The target is a serine protease inhibitor from Tulasnella sp. JGI-2019a.

Target sequence: MSIESGLYIVVNKANGHNIGRYPVEDRSLLPKRVMVLPQGVQAPMWIIEKKPDSNYTMKAGGAPASTQNSLLFVSLIDGIPPPAASWCITATPQHGENTYIIELDDKSAGWVVPDTNPDGGDLVQVQVKPLISTKSMPPQYPATELFTLIRIDRE

Starting minibinder sequence: GSYKNYTEDQVDELYQYLAAMYSERELRKIDRRILRRNKNRRLRFLLKKVARRNGIYVTEDDDQ

Backbone model:
């Protein structure tokens, strides 16, 4: 149920797209956007590491996932806001095998794929917003808040 | 881990971004924090150089 530290591909359940940094980025040292990637883009790897408190760090291209203004970034330079976030990754077996919600460690907000891209196409930034669910037990989450984590370094 | 090949233009752009978002007091705190947390010698050198150029050199530290 709890995921192990390792290398993963992250896929949104609503659209089946991989999640990560876009392969063509500007060369600045500013935080980089975490996007819903178009079909055909090679899946980027995430390094997910379990911390002693059982929350996780998540890194793409060596940069830890962070959040600012309800958007998901990776932070290139330690010490520059937004700081690396600590993530609570919770299994949702009611939604399928290897299916999770990904929240800040205080559970105030989590990864959400927006339903629409205001700029058109498939290239949209992942949001970090309070998750919605039904009041049922277990709670039901919309597919835009659900992620499949596929381990790729085990064999 | 891969090799980081920082350029002066990248660090200058970063510094201009930080200076636009933060007060001088906050910027000095951020600068100290970056220098404390990052061991890459080129990054540290460029941060100090760019900070001096912009008049925000705030600390002597032991990275000599």
């Amino acid at each position: 149920m709890s995921i192990e530290s390792g290398l993963y591909i992250v896929v949104n359940k609503a659209n089946g797209h991989n999640i990560g940094r876009y392969p063509v980025e500007d060369r600045s040292l500013l935080p980089k956007r975490v996007m819903v990637l178009p079909q055909g883009v090679q899946a980027p790897m995430w390094i997910i590491e379990k911390k002693p408190d059982s929350n996780y760090t998540m890194k793409a291209g060596g940069a830890p996932a962070s959040t600012q203004n309800s958007l998901l970034f990776v932070s290139l330079i330690d010490g520059i806001p937004p700081p690396a976030a600590s993530w609570c990754i919770t299994a949702t077996p009611q939604h399928g095998e290897n299916t999770y919600i990904i929240e800040l460690d205080d559970k105030s907000a989590g990864w959400v794929v927006p339903d629409t891209n205001p700029d058109g196409g498939d290239l949209v930034q992942v949001q970090v917003k309070p998750l919605i669910s039904t009041k049922s037990m277990p709670p039901q989450y919309p597919a835009t808040e659900l992620f499949t984590l596929i381990r790729i370094d085990r064999e | 881990g891969s090799y980081k090949n920082y350029t002066e233009d990248q660090v200058d752009e970063l510094y201009q971004y930080l200076a636009a978002m933060y007060s001088e007091r906050e910027l000095r705190k951020i600068d100290r924090r970056i220098l404390r947390r990052n061991k890459n010698r080129r990054l540290r050198f460029l941060l100090k150089k760019v900070a001096r150029r912009n008049g925000i050199y705030v600390t002597e530290d032991d990275d000599q």

Every structure described here, and every gain, loss or lack of effect, is a computational estimate rather than a measurement.

## Round 1: L14F

L14F, in the binder's first helix, scores far below the starting design. Leu14 rests against the target's Leu29 and Ile80, whereas the phenylalanine variant cannot be placed on the target with confidence. Both side chains are hydrophobic, so the likely difficulty is fitting a broad, rigid ring into space that suits leucine. The starting design remains the incumbent, the best design so far.

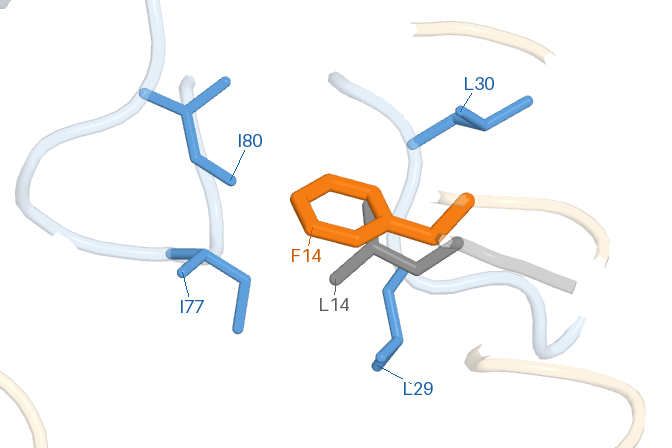
L14F is shown with the old side chain in gray, the new one in orange, and target residues Leu29, Leu30, Ile77 and Ile80 in blue. In every panel, a dashed line is a polar contact in that particular model; the discussion ignores those that don't recur across predictions.

## Round 2: R33K

With R33K in the second helix, the binder comes out about level with the incumbent. Arg33 lies against the target's Gly79 and forms a hydrogen bond to its backbone. Lysine keeps the packing and the positive charge but loses the hydrogen bond, which suggests that this bond adds little. The mutation is not kept.

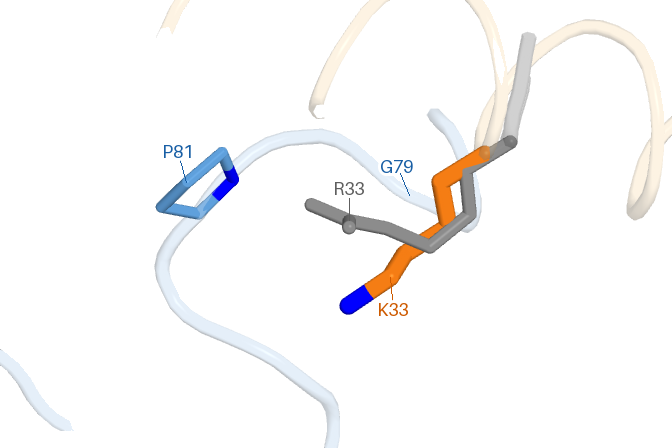
R33K is shown beside target residues Gly79 and Pro81.

## Round 3: L14K

The first-helix mutation L14K is predicted to diminish binding sharply. In place of leucine's contacts with the target's Leu29 and Ile80, the prediction offers no reliable arrangement of the complex. Lysine probably fits this nonpolar patch poorly, since it lacks leucine's branched shape and its charged tip is costly to remove from water. Leu14 stays.

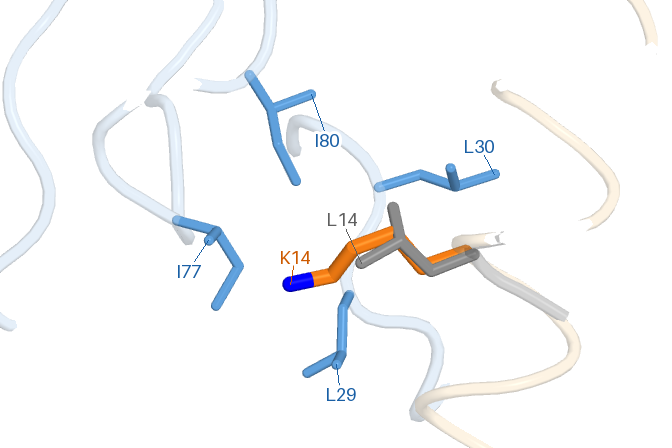
The L14K variant is laid onto the earlier design's pose, near target residues Leu29, Leu30, Ile77 and Ile80.

## Round 4: Y17W

Y17W enlarges an aromatic side chain in the first helix, and the variant is predicted to bind better than the incumbent. Tyr17 touches only the target's Leu30, while Trp17 keeps that contact and also reaches the target's Pro31 and Ile80. One helical turn away, the binder's Glu13 now settles against Leu30 as well.

The larger indole ring plausibly helps by covering more nonpolar surface, spanning the target loop that holds Leu30 and the one that holds Ile80. Y17W is carried forward in the new incumbent.

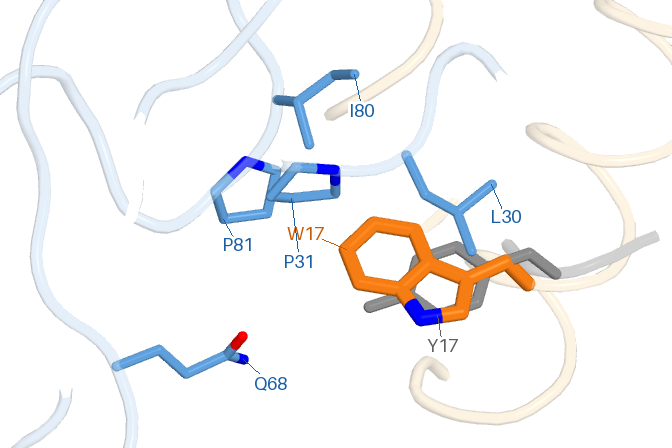
Y17W is shown among target residues Leu30, Pro31, Gln68, Ile80 and Pro81.

## Round 5: T59S

T59S, in the loop near the binder's C-terminus, is computed to be neutral. Neither threonine nor serine makes a lasting contact with the target here, so removing a methyl group has no evident bearing on the interface. The incumbent keeps Thr59.

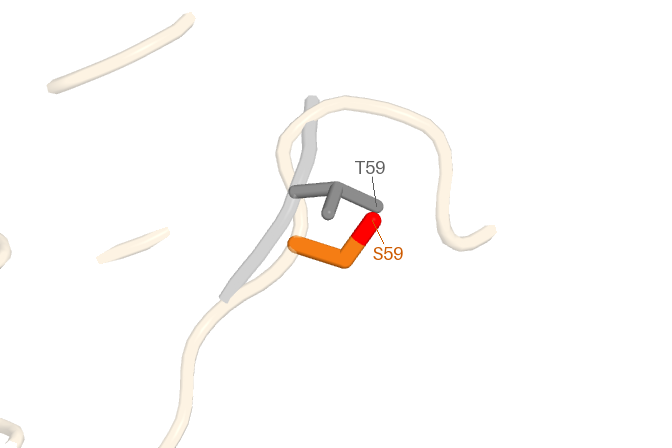
T59S is shown with no target residue close enough to draw.

## Round 6: I34E

Placing an acid in the second helix with I34E is computed to be strongly unfavorable. In the incumbent, Ile34 sits against the target's Gly79 and Ile80; with glutamate, no dependable binding pose emerges. A carboxylate would likely lose its surrounding water in this spot without finding a compensating partner, and the target's nearby Asp78 may repel it too. The mutation is dropped.

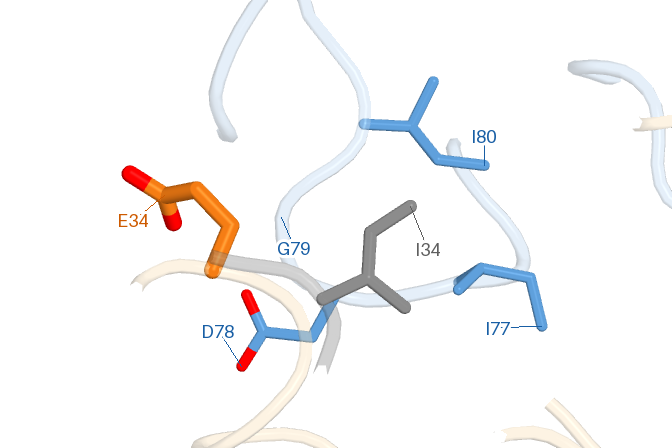
The I34E variant is laid onto the earlier design's pose, beside target residues Ile77, Asp78, Gly79 and Ile80.

## Round 7: E13K

The charge reversal E13K, in the first helix, comes out behind in the prediction. Glu13 leans on the target's Leu30, whereas Lys13 holds no steady contact with the target. Because a leucine side chain has no charge, the lost interaction is presumably simple packing by glutamate's methylene groups. That loss may explain the result, although the changed charge could also affect the binder's own helix. Glu13 is retained.

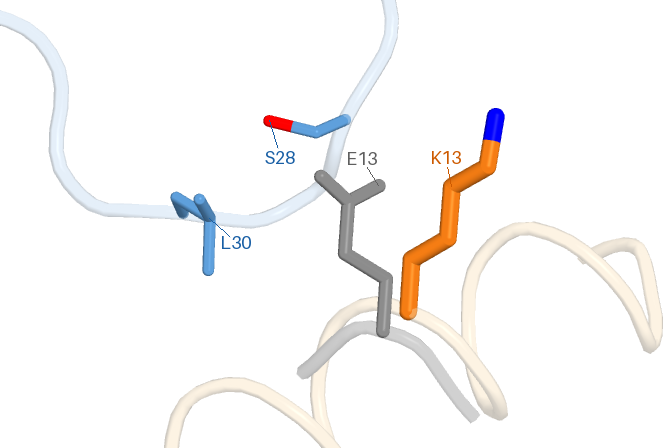
E13K is shown next to target residues Ser28 and Leu30.

## Round 8: N38S

N38S, in the loop after the second helix, scores below the incumbent. Asn38 forms a hydrogen bond to the backbone of the target's Asp78. Serine can also form hydrogen bonds, but it makes no persistent contact here, probably because it is too short to reach. The binder's Leu18 gains a contact with the target's Pro81 in this variant, which apparently does not make up the difference. Asn38 stays.

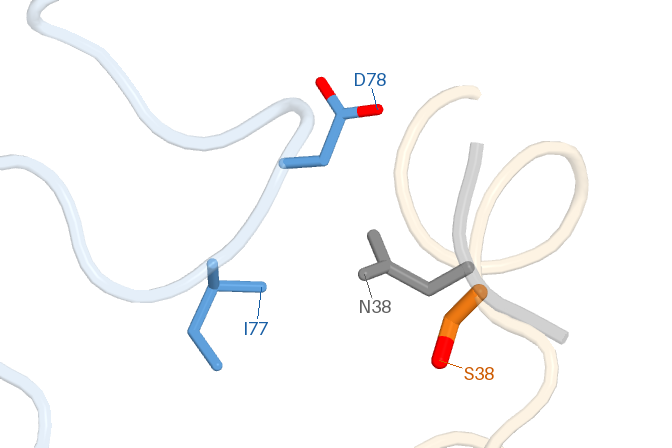
N38S is shown with target residues Ile77 and Asp78.

## Round 9: L14F

L14F, this time made in the design that carries Trp17, is predicted to bind worse than the incumbent. Phe14 keeps leucine's contacts with the target's Leu29 and Ile80 and adds the target's Ile77. Elsewhere, the binder's Tyr22 gains a hydrogen bond to the backbone of the target's Pro81.

These added contacts do not explain the decline. One possibility is that the ring fits only with some strain, so that touching more of the target does not amount to fitting it better. The mutation is again set aside.

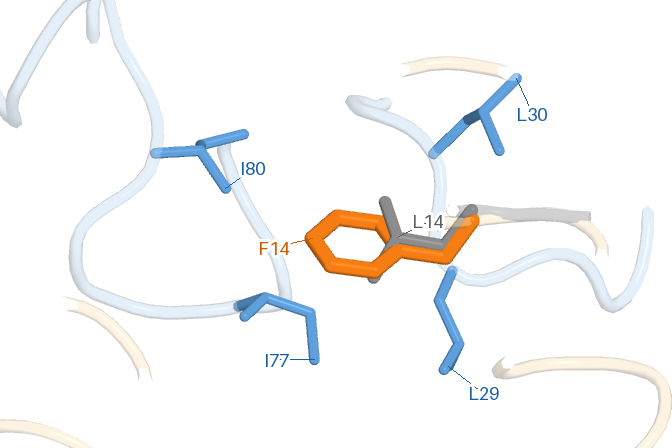
L14F is shown among target residues Leu29, Leu30, Ile77 and Ile80.

## Round 10: A20G

A20G, in the first helix, scores about the same as the incumbent. Neither residue is in regular contact with the target. Glycine generally makes a helix less stable than alanine does, but no such cost is apparent in this prediction. The incumbent keeps Ala20.

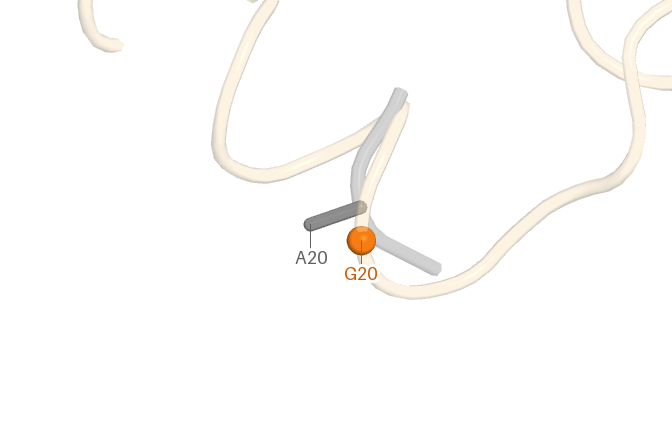
A20G is shown with no target residue within drawing distance.

## Round 11: S2T

The prediction is essentially unchanged by S2T, in the binder's N-terminal loop. Ser2 has no stable contact with the target, and threonine's extra methyl group creates none. The mutation is not adopted.

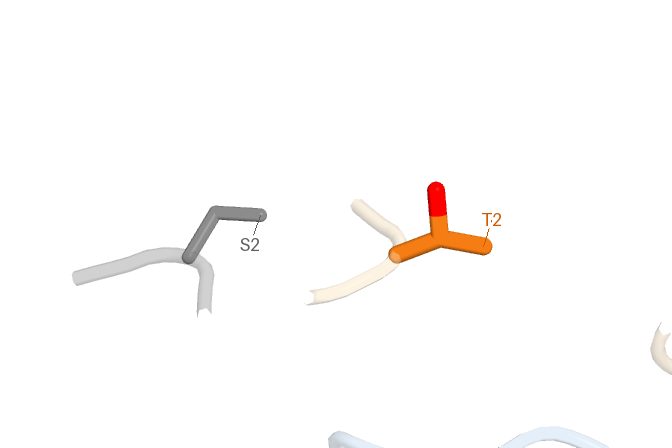
S2T is shown with the old binder laid onto the new pose and no target residue near enough to draw.

## Round 12: S2Q

S2Q puts a longer polar side chain at the same loop position and comes out about even with the incumbent. Despite its greater reach, glutamine engages the target no more than serine does. Together with S2T, this suggests that position 2 lies outside the interface. Ser2 remains.

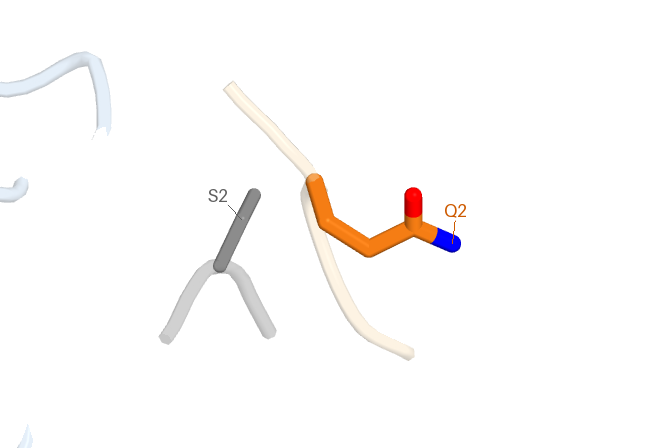
S2Q is shown with the old binder laid onto the new pose, too far from the target for any of its residues to appear.

## Round 13: G1L

G1L, at the binder's very first residue, is predicted neither to boost nor to diminish binding. Glycine makes no sustained target contact, and neither does leucine. Added hydrophobic bulk generally helps an interface only when it has a surface to cover, and this loop end seems to be near none. Gly1 stays.

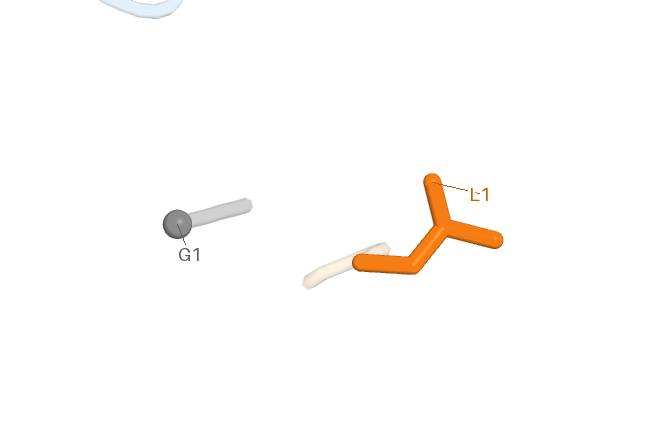
G1L is shown with the old binder laid onto the new pose and no target residue in drawing range.

## Round 14: N38Y

N38Y, in the loop following the second helix, comes out far behind in the prediction. Asparagine's hydrogen bond to the backbone of the target's Asp78 gives way to a complex whose arrangement is uncertain. Since both the smaller serine and the larger tyrosine fall short, the position appears to need asparagine's particular reach and hydrogen-bonding geometry. The ring may also crowd the target loop. The incumbent is unchanged.

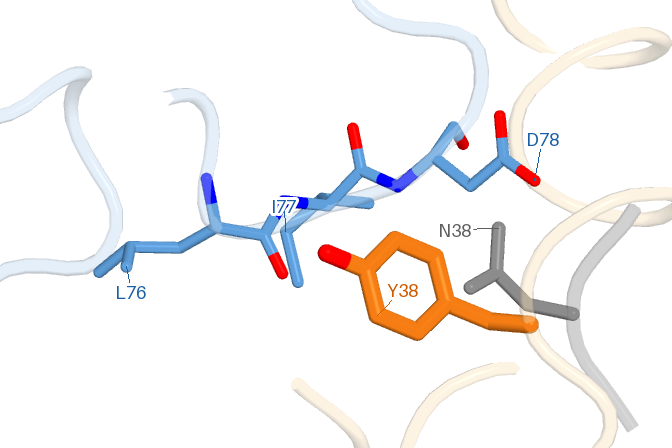
The N38Y variant is laid onto the earlier design's pose, beside target residues Leu76, Ile77 and Asp78.

## Round 15: R37K

Exchanging one basic residue for another with R37K, in the second helix, is computed to make little difference. Arg37 both lies against the target's Asp78 and forms a salt bridge with it, while Lys37 keeps only the packing. As at position 33, a polar interaction made by arginine seems dispensable when a long, positive side chain remains. Arg37 is retained.

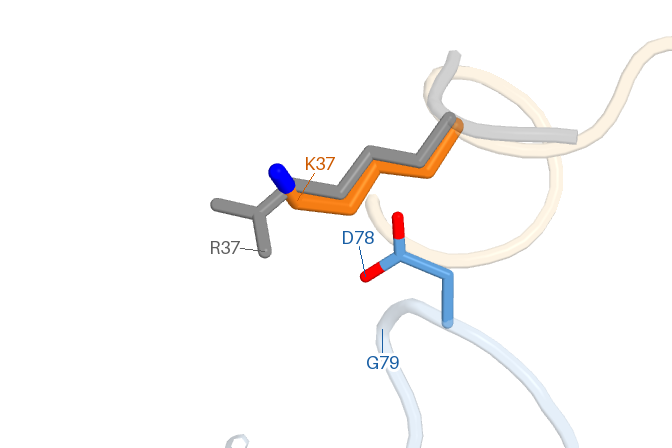
R37K is shown next to target residues Asp78 and Gly79.

## Round 16: L14I

L14I replaces the first-helix leucine with its isomer, and the variant is predicted to bind far worse. Leu14 fits against the target's Leu29 and Ile80, but the isoleucine variant has no trustworthy placement on the target.

The two residues are alike in size and hydrophobicity, but isoleucine branches next to the backbone, which changes its shape and suits a helix somewhat less. Taken with phenylalanine and lysine, this points to a site that needs leucine's shape as well as its nonpolar character. Leu14 is kept.

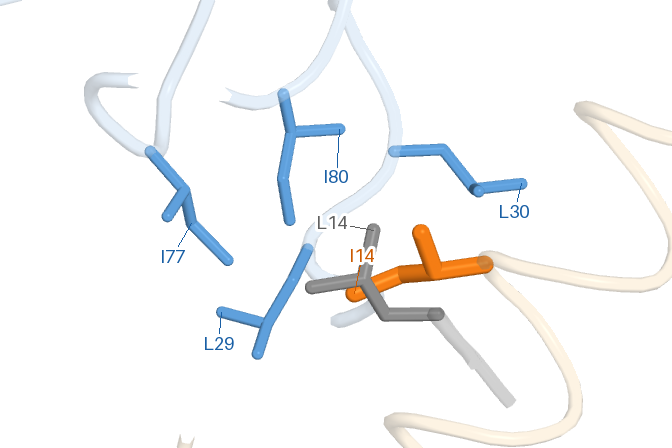
L14I is shown with target residues Leu29, Leu30, Ile77 and Ile80.

## Round 17: L43R

In the third helix, L43R scores far below the incumbent. Leu43 makes a hydrophobic contact with the target's Ile77, and with arginine the prediction no longer settles on a credible complex. A long, charged side chain is probably a poor partner for isoleucine, and it might also disturb the packing of the binder's own helices. The mutation is discarded.

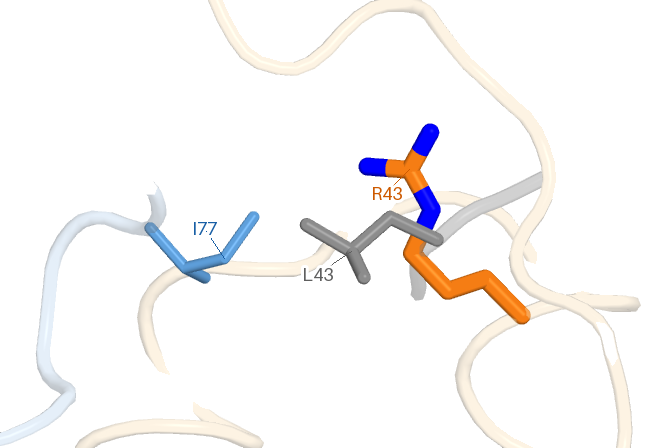
L43R is shown beside target residue Ile77.

## Round 18: I34V

I34V shortens a second-helix side chain by one carbon and is predicted to boost binding greatly. Val34 touches the target's Gly79 and Ile80 just as Ile34 does, so the contacts alone do not account for the gain. The smaller side chain may let the helix sit more comfortably against the target loop while staying nonpolar, a reading that also fits the result for glutamate. I34V joins Y17W in the new incumbent.

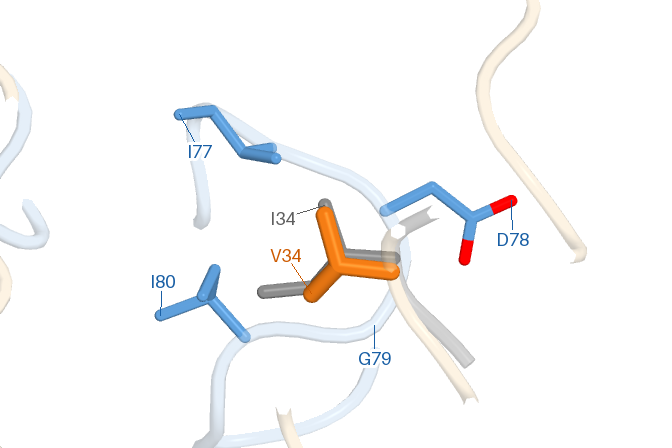
I34V is shown alongside target residues Ile77, Asp78, Gly79 and Ile80.

## Round 19: V11A

V11A, in the first helix, is computed to be unfavorable. Val11 only grazes the target's Leu29, and alanine has no consistent contact at all. So faint a contact may not be the whole explanation; valine could also support neighboring binder side chains that meet the target more fully. Val11 stays.

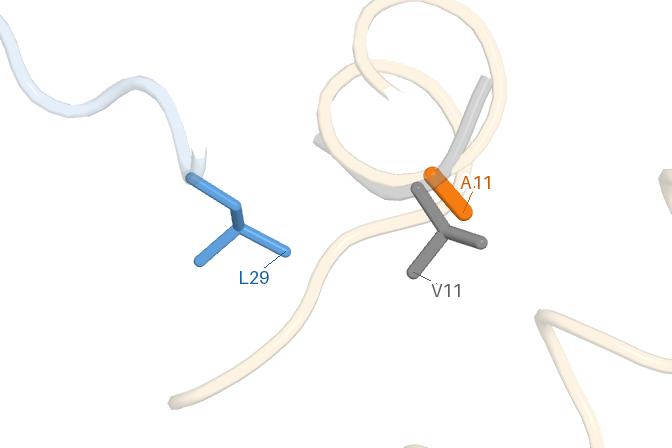
V11A is shown near target residue Leu29.

## The resulting design

The best design overall is the one from round 18, which carries Y17W and I34V. It is predicted to bind far better than the starting design, and its interface is modelled with confidence.

Final sequence: GSYKNYTEDQVDELYQWLAAMYSERELRKIDRRVLRRNKNRRLRFLLKKVARRNGIYVTEDDDQ

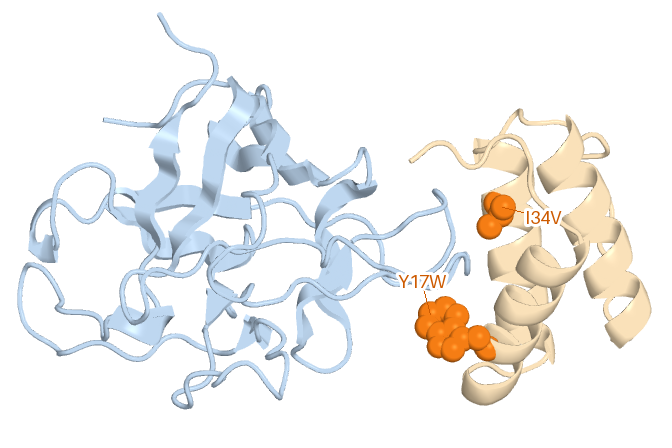
The whole final complex is shown with the target in pale blue, the binder in pale orange, and the changed side chains, Trp17 and Val34, as orange spheres.

## What the target wants from a binder

The predictions favor a closely fitted, mostly nonpolar surface over two target loops, Arg27 to Pro31 and Ile77 to Pro81. The binder's Leu14 bridges them through the target's Leu29 and Ile80, and leucine is preferred to every alternative tried. Tryptophan is favored over tyrosine at binder position 17, where in the final model it covers the target's Leu30 and Pro31, with the binder's Glu13 also resting on Leu30. The binder's Tyr6 and Gln10 meet the target's Leu29, and Gln10 bonds to the backbone of the target's Arg27, though neither position is tested by mutation.

Along the second loop, the predictions favor the compact, nonpolar Val34 against the target's Gly79 and Ile80, the hydrophobic Leu43 against its Ile77, and Asn38 for a hydrogen bond to the backbone of its Asp78. The binder's Leu18, Tyr22 and Ile30, also untested, gather around the target's Pro81. Arginine and lysine serve about equally at binder positions 33 and 37, and the mutations tried away from the interface, at 1, 2, 20 and 59, offer no computed gain.

The predictions argue against charge at binder positions 14, 34 and 43, a ring or a branch next to the backbone at 14, and either a shorter or a much bulkier side chain at 38. They also disfavor reversing the charge of Glu13 and trimming Val11 to alanine.